The starting design was a 66-residue minibinder, rich in phenylalanine, modelled against an NmrA-like domain-containing protein from Bacteroidota. Its first helix lay along the target and made most of the contacts, with a second helix, a loop and a strand supplying the rest. Every structure here was a model, and whether a mutation strengthened, weakened or preserved binding was decided by computation, not measurement.

Target sequence: MLSSVGAGSAIENGPIKGLYHIEKLYSELEHTSVVFLRAGYFYINFFSDIPLIKNAGILGANYPGNTEVPLVHPKDIAKAAAAELLENSEGHTIKYIVSDLRPASDFAQVFGNAIEKPRLPWVEFKDDEALNGMLQAGLPQEMAELYTEMGRGLRTGIVQKDFIEHGALVKGTTRLEDFSEEFAEVFNS

Starting binder: QSFFDFFFFFYRYQKREVERYLREYLEEKGADPDDEDLKRGIERFLRFLFLSFFFGFSAFALLFLR

Co-folded model of the target and the binder:
Amino acid sequence: MLSSVGAGSAIENGPIKGLYHIEKLYSELEHTSVVFLRAGYFYINFFSDIPLIKNAGILGANYPGNTEVPLVHPKDIAKAAAAELLENSEGHTIKYIVSDLRPASDFAQVFGNAIEKPRLPWVEFKDDEALNGMLQAGLPQEMAELYTEMGRGLRTGIVQKDFIEHGALVKGTTRLEDFSEEFAEVFNS
Amino acid sequence: QSFFDFFFFFYRYQKREVERYLREYLEEKGADPDDEDLKRGIERFLRFLFLSFFFGFSAFALLFLR
Repeated sequence: MLSSVGAGSAIENGPIKGLYHIEKLYSELEHTSVVFLRAGYFYINFFSDIPLIKNAGILGANYPGNTEVPLVHPKDIAKAAAAELLENSEGHTIKYIVSDLRPASDFAQVFGNAIEKPRLPWVEFKDDEALNGMLQAGLPQEMAELYTEMGRGLRTGIVQKDFIEHGALVKGTTRLEDFSEEFAEVFNS
Repeated sequence: QSFFDFFFFFYRYQKREVERYLREYLEEKGADPDDEDLKRGIERFLRFLFLSFFFGFSAFALLFLR
């Protein structure tokens, strides 16, 4: 089962709380072997920030630049899934799939360098500013509220707590700099 | 509906990329991704990826393995 960092609780984890409930449901199956793959934040979601960069010259969210965020590339998820499909796991197990662990200020620095905007800043929005920005971008109210809640959970560390307590192992190999080449290709297209 | 068009475009793109990598890694390990047990496992993984989009709307996706 592919799950998420932060799925160990339903508190302040925004959209991740749905995965918490699904994990709880599947953990109660007695005759099924389940592997929960808890993934980081997908690199490809950064593509949704391209309009913000082009229109306002910034990156940002409702968490400060020193917030450590676990990240994952889809290919590292696929590699982990292939390994589990070839193994006969028994019972219910949890594995973390993280390709990199980086502060948010690195998103601005690394993507900024890749797109030839080396002064691209990370801007911390207030929660209401992040919510309103997402609503203006066209997100439905409930989705914008969930992503604002996730940003609070990242700011407070509650989303990352589970991963950190299990040793913060970065088993994926695709670093933020590696992905930034893909990011720049989409940005310039 | 431009928001939904954007979502479904990225979801379909992500699903195809994840499936391509998954099949590639299985072949690299000497497995046949068209073997019926592996094919069913791949289909279940991709189904939970779709469900993760609806429940989470984030980068986080769901894999159910048996």

Near the binder's N-terminus, Phe3, Phe6 and Phe10 met target Leu139, Ser48 and Phe47, respectively. Farther along, binder Leu22, Tyr25 and Leu26 covered a target helix bearing Ala78, Ala82 and Leu86. This design was the first baseline, the best so far, on which mutants were built and against which they were judged.

## Mutant 1: L26I

Binder Leu26, in the first helix, rested against target Ala82 and Leu86. The takeaway for L26I was that predicted binding held steady, so the baseline stayed. Isoleucine kept Ala82 but lost Leu86, suggesting that a similarly sized aliphatic side chain was sufficient.

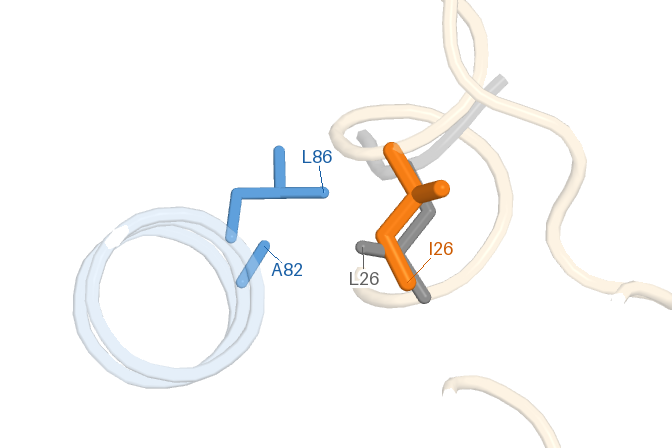
L26I beside target Ala82 and Leu86, with the old side chain gray, the new one orange and target residues blue. In every panel, a dashed line is a polar contact in that particular model; the discussion ignores those that don't recur across predictions.

## Mutant 2: Y13R

Tyr13, in the binder's first helix, had no consistent target contact. The Y13R variant brought no predicted gain or loss and was set aside. Arginine formed a salt bridge with target Glu185 as the pose shifted. Exposed charge pairs often add little, because both partners give up favorable interactions with water.

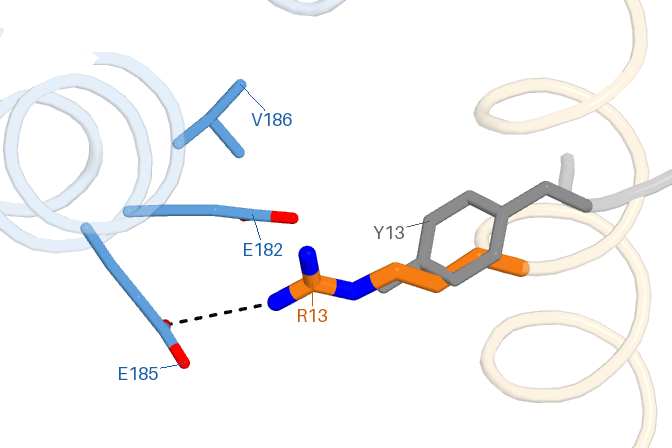
Y13R with target Glu182, Glu185 and Val186.

## Mutant 3: L62V

Leu62, on the binder's strand, grazed target Met1 and Leu2. L62V appeared to leave modelled binding about the same and was not kept. Valine met target Ala81 and Leu85, and its backbone hydrogen-bonded to that of target Val35. Valine suits strands, but these new contacts brought no evident benefit.

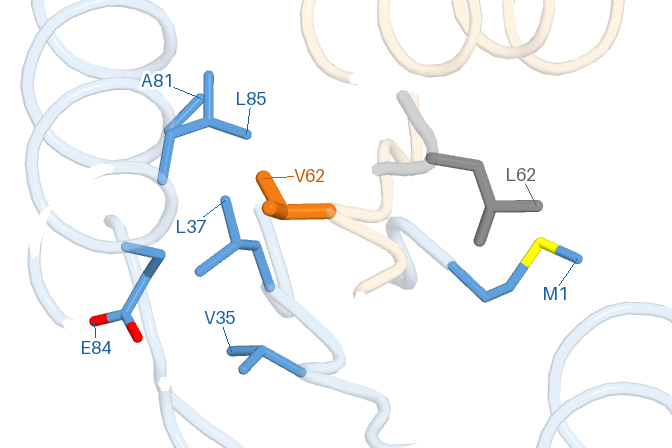
L62V, with the old binder laid onto the new pose, near target Val35, Ala81 and Leu85.

## Mutant 4: S58A and L63V

Binder Ser58, in a loop, brushed target Asn45, while Leu63 on the strand had no lasting partner. Predicted affinity was maintained, and the baseline stood. In a shifted pose, Ala58 skimmed target Leu37, Arg38 and Ala39, and Val63 lay against target Tyr26 and Thr32. Neither mutation's effect could be separated from the other's.

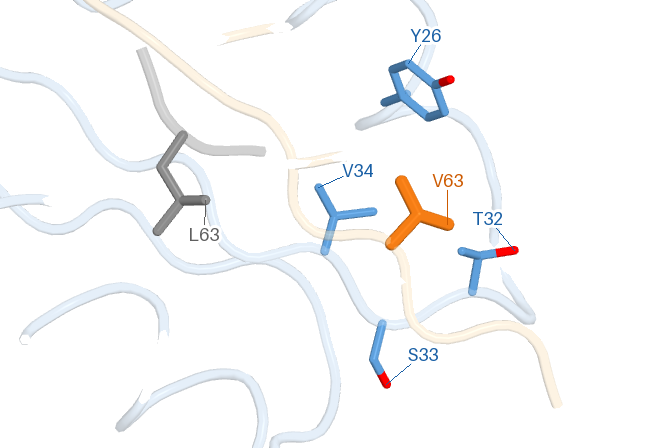
L63V, with the old binder laid onto the new pose, near target Tyr26 and Thr32.

## Mutant 5: F3M

Phe3, at the start of the binder's first helix, touched target Leu139. For F3M, computed binding held level, and phenylalanine stayed. Methionine retained Leu139 and also reached target Ala137, so a flexible hydrophobic chain apparently could stand in for the ring.

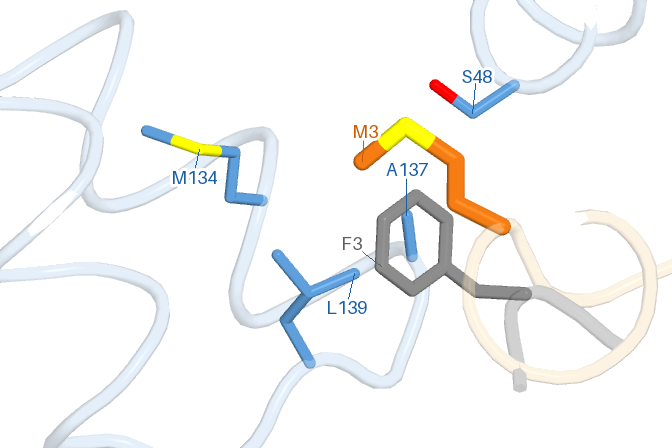
F3M, with the old binder laid onto the new pose, near target Ala137 and Leu139.

## Mutant 6: F60L

Phe60, on the binder's strand, leaned on target Tyr41. The F60L variant was neither better nor worse in the prediction and was not adopted. Leucine instead met target Leu2, with a hydrogen bond between their backbones. Such easy changes of partner suggested that the strand had no strongly preferred seat.

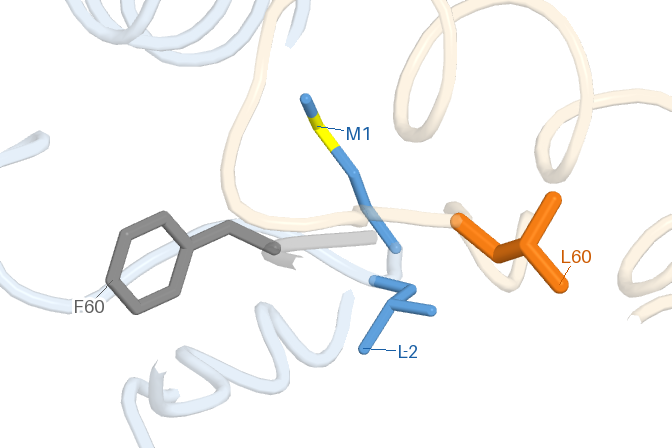
F60L, with the old binder laid onto the new pose, near target Met1 and Leu2.

## Mutant 7: F48Q

Phe48, in the binder's second helix, lay against target Tyr26. F48Q appeared to improve predicted binding and became the baseline. Glutamine hydrogen-bonded to Tyr26 and touched target Met1. An amide may have suited the tyrosine's polar hydroxyl better than a ring did, although the pose also shifted, so the gain need not have been local.

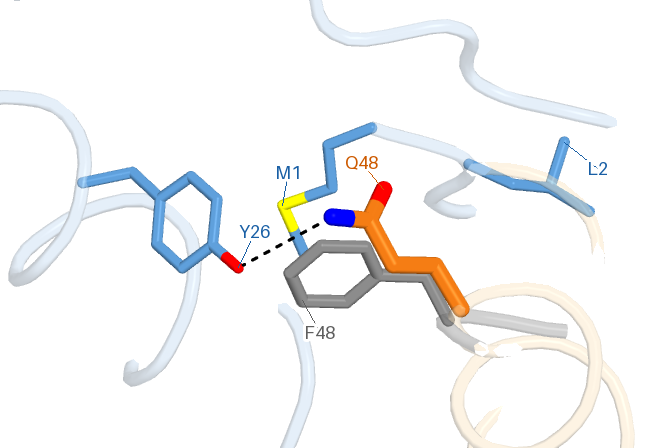
F48Q with target Met1, Leu2 and Tyr26.

## Mutant 8: F3L

In the new baseline, binder Phe3 spanned target Leu139, Pro140 and Met143. With F3L, predicted affinity worsened, and the mutant was dropped. Leucine held only Leu139, the pose moved, and binder Phe45 lost target Leu2 and Leu37. In this setting, the shorter side chain probably covered too little of the hydrophobic patch.

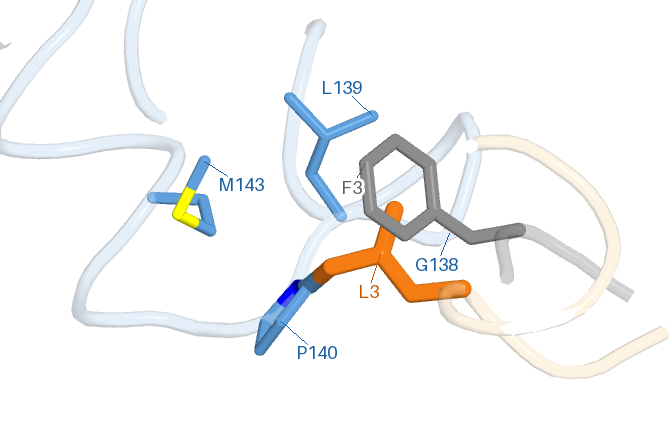
F3L with target Leu139, Pro140 and Met143.

## Mutant 9: F54L and F64L

Binder Phe54, in the second helix, made a backbone hydrogen bond to target Tyr147, and Phe64, in a loop, touched target Pro51 and Ala137. The takeaway was that modelled binding deteriorated, so both were discarded. Neither leucine held a steady contact in the shifted pose, and binder Gln48 lost target Met1. Either missing ring, or both, could have been responsible.

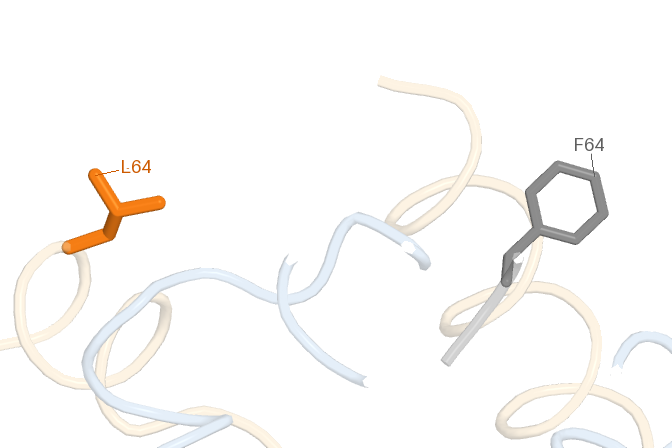
F64L, with the old binder laid onto the new pose and no target residue close enough to draw.

## Mutant 10: L38Y

Leu38, in the binder's second helix, only grazed target Leu85 and Leu86. The L38Y variant showed no predicted gain or loss and was left behind. Tyrosine settled more fully against both leucines, which suggested that this edge of the interface had room for a ring but little to offer it.

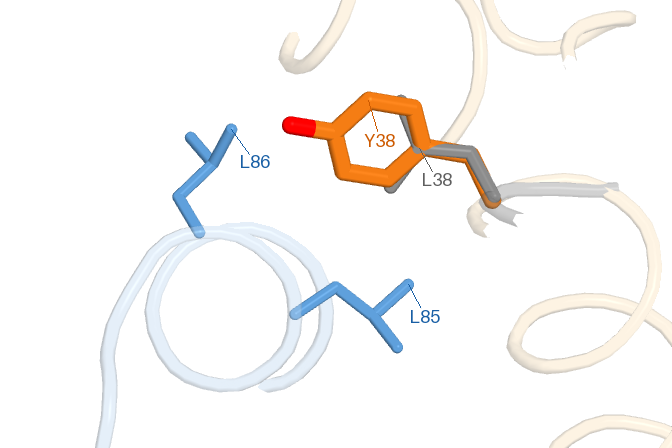
L38Y with target Leu85 and Leu86.

## Mutant 11: L38K

Binder Leu38, still in light contact with target Leu85 and Leu86, was next changed to lysine. L38K appeared to have no real effect on computed binding, and leucine remained. Lysine brushed the same pair, plausibly with its hydrocarbon stem while its charged tip stayed in water.

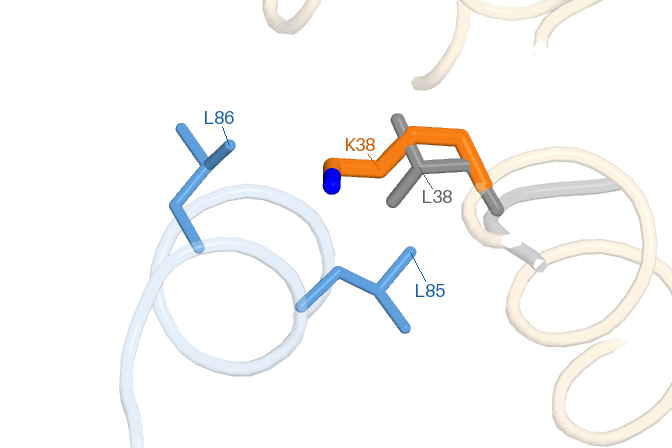
L38K with target Leu85 and Leu86.

## Mutant 12: Q14H and L63Q

Binder Gln14, in the first helix, touched target Phe42 and Ile44, while Leu63 on the strand now sat among target Leu52, Phe125, Ala130 and Gly133. Predicted affinity fell, and the pair was rejected. The pose shifted, His14 met target Ile44 and Phe47, and Gln63 had no steady partner. Losing a hydrophobic contact at position 63 was a plausible cause, but histidine could not be cleared.

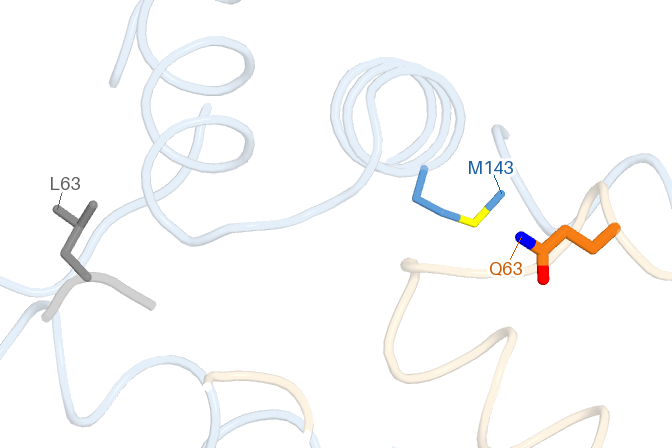
L63Q, with the old binder laid onto the new pose, near target Met143.

## Mutant 13: F10N

Phe10, in the binder's first helix, rested on target Phe47. The upshot of F10N was that predicted binding improved, and it joined F48Q in the baseline. Asparagine kept Phe47, added target Ile44 and hydrogen-bonded to target Ser48. Nearby, binder Phe6 reached target Pro51 and binder Tyr13 hydrogen-bonded to target Glu182, although binder Glu17 also approached that like charge. The small amide probably let the helix settle while satisfying a polar group that a ring could not.

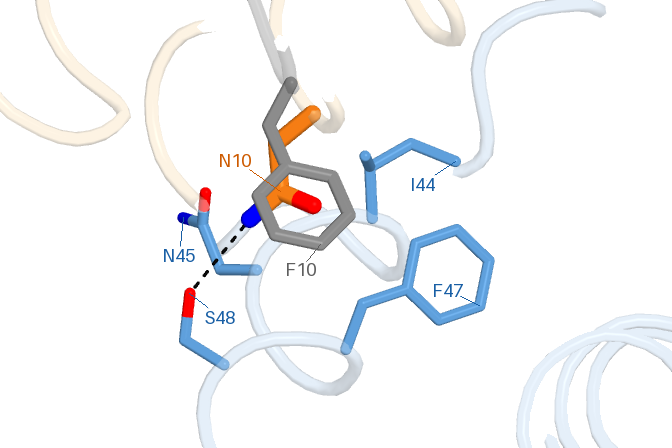
F10N with target Ile44, Asn45, Phe47 and Ser48.

## Mutant 14: F4R

Phe4, in the binder's first helix, had no regular target contact. The F4R variant came out about even in predicted binding and was not retained. Arginine found no partner either, as would be expected of a position facing solvent in this pose.

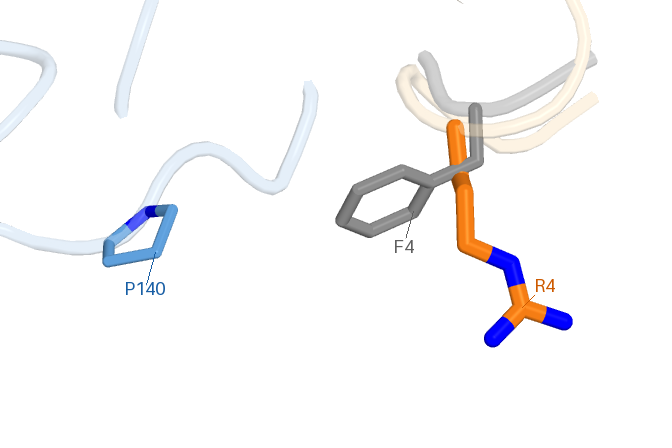
F4R near target Pro140.

## Mutant 15: L26Y

Binder Leu26 still lay against target Ala82 and Leu86. L26Y appeared to impair predicted binding severely and was discarded. The complex could no longer be modelled reliably, so there were no new contacts to read. Since isoleucine had been tolerated earlier, the likely problem was fitting a long, rigid ring against the target helix.

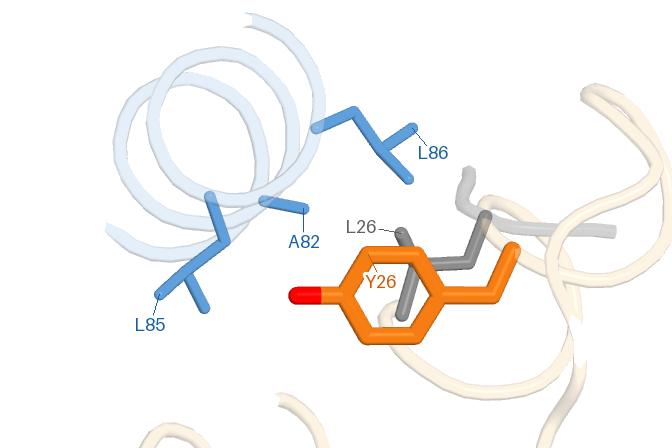
L26Y with target Ala82, Leu85 and Leu86.

## Mutant 16: L38D

In this baseline, binder Leu38 sat against target Leu85 and Leu86. With L38D, computed affinity worsened, and leucine stayed. Aspartate made no steady contact. Unlike the tyrosine and lysine tolerated on the previous baseline, it holds its charge close to the backbone and offers little nonpolar surface, probably a poor match for two leucines.

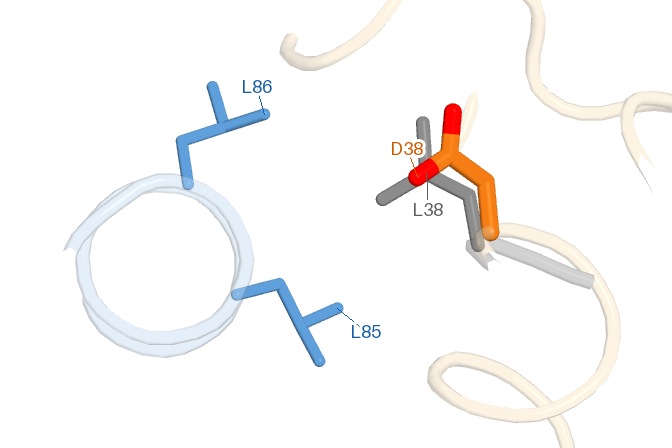
L38D with target Leu85 and Leu86.

## Mutant 17: R66V

Arg66, the binder's last residue, skimmed target Asn88 and Ser89. The takeaway for R66V was that predicted binding held steady, leaving the baseline unchanged. The pose shifted and valine found no stable partner, suggesting that the terminal contact had mattered little.

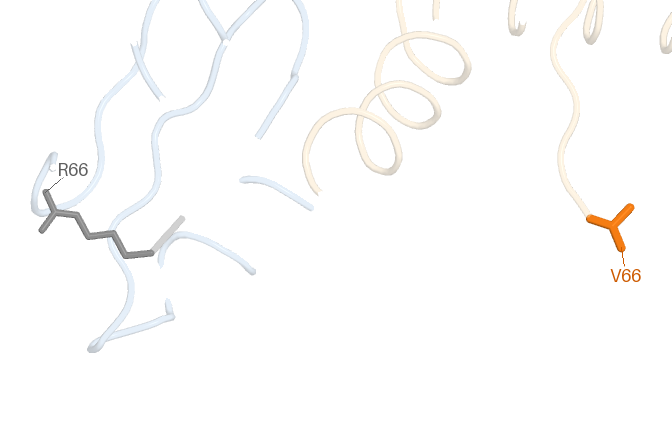
R66V, with the old binder laid onto the new pose and no target residue close enough to draw.

## Mutant 18: F3L and F57N

Binder Phe3 touched target Leu139 and Met143, while Phe57, in a loop, lay among target Tyr41, Asn45, Tyr147 and Met150. This variant was predicted to bind better and became the baseline. In a shifted pose, Leu3 nestled against target Ser48, Met134, Ala137 and Leu139, with a backbone-to-backbone hydrogen bond to Ala137. Asn57 only brushed target Ile16, Phe42 and Tyr147. Binder Phe4 and Phe7 took over target Met143, while binder Leu38 lost its contacts.

F3L alone had weakened predicted binding before F10N was present. Its fit here may have depended on F57N, F10N or both, so neither new mutation could take the credit alone.

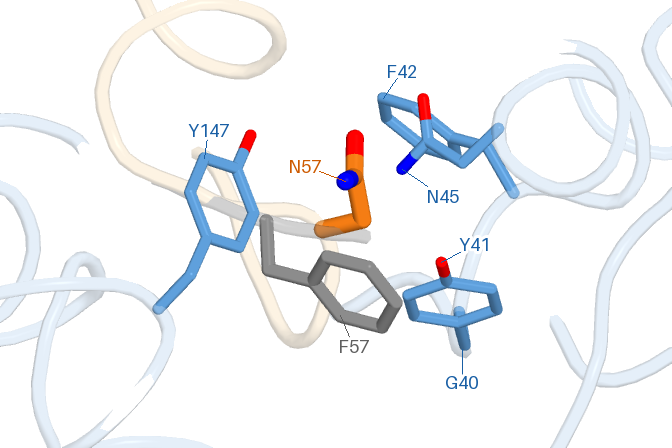
F57N, with the old binder laid onto the new pose, near target Tyr41, Phe42, Asn45 and Tyr147.

## The final design

The best design carried F3L, F10N, F48Q and F57N. It was predicted to bind far better than the start, and its interface was modelled with confidence.

Final binder: QSLFDFFFFNYRYQKREVERYLREYLEEKGADPDDEDLKRGIERFLRQLFLSFFFGNSAFALLFLR

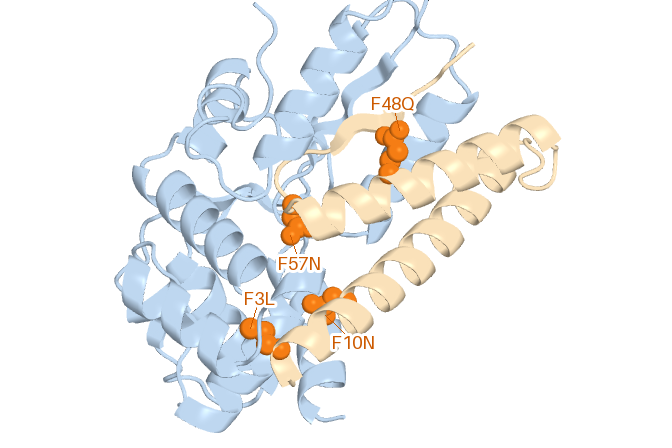
The final complex, with the target pale blue, the binder pale orange and side chains that differ from the start as orange spheres.

## What the target favored

The predictions favored an interface carried mainly by the binder's first helix. Hydrophobic side chains at binder positions 3, 4 and 7 covered the target patch from Met134 to Met143, with leucine at 3 favored only in the final combination. Binder Phe6, Phe9 and Tyr13 surrounded target Phe47. Among them, position 10 favored a small amide, which hydrogen-bonded to target Ser48 and the backbone of target Ile44.

Farther along, binder Val18, Leu22, Tyr25, Leu26 and Phe45 gave nonpolar cover to the target helix running from Pro74 to Leu86, though only position 26 among these was varied, and it favored leucine or isoleucine. Glutamine was preferred to phenylalanine at binder position 48, although its contacts did not persist in the final model.

The predictions argued against tyrosine at binder position 26, aspartate at 38, and the pairs F54L with F64L and Q14H with L63Q. Extra contacts at the edges or along the mobile strand brought little. Overall, they favored hydrophobic side chains sized to each patch, with a neutral polar group where the target offered a hydrogen bond.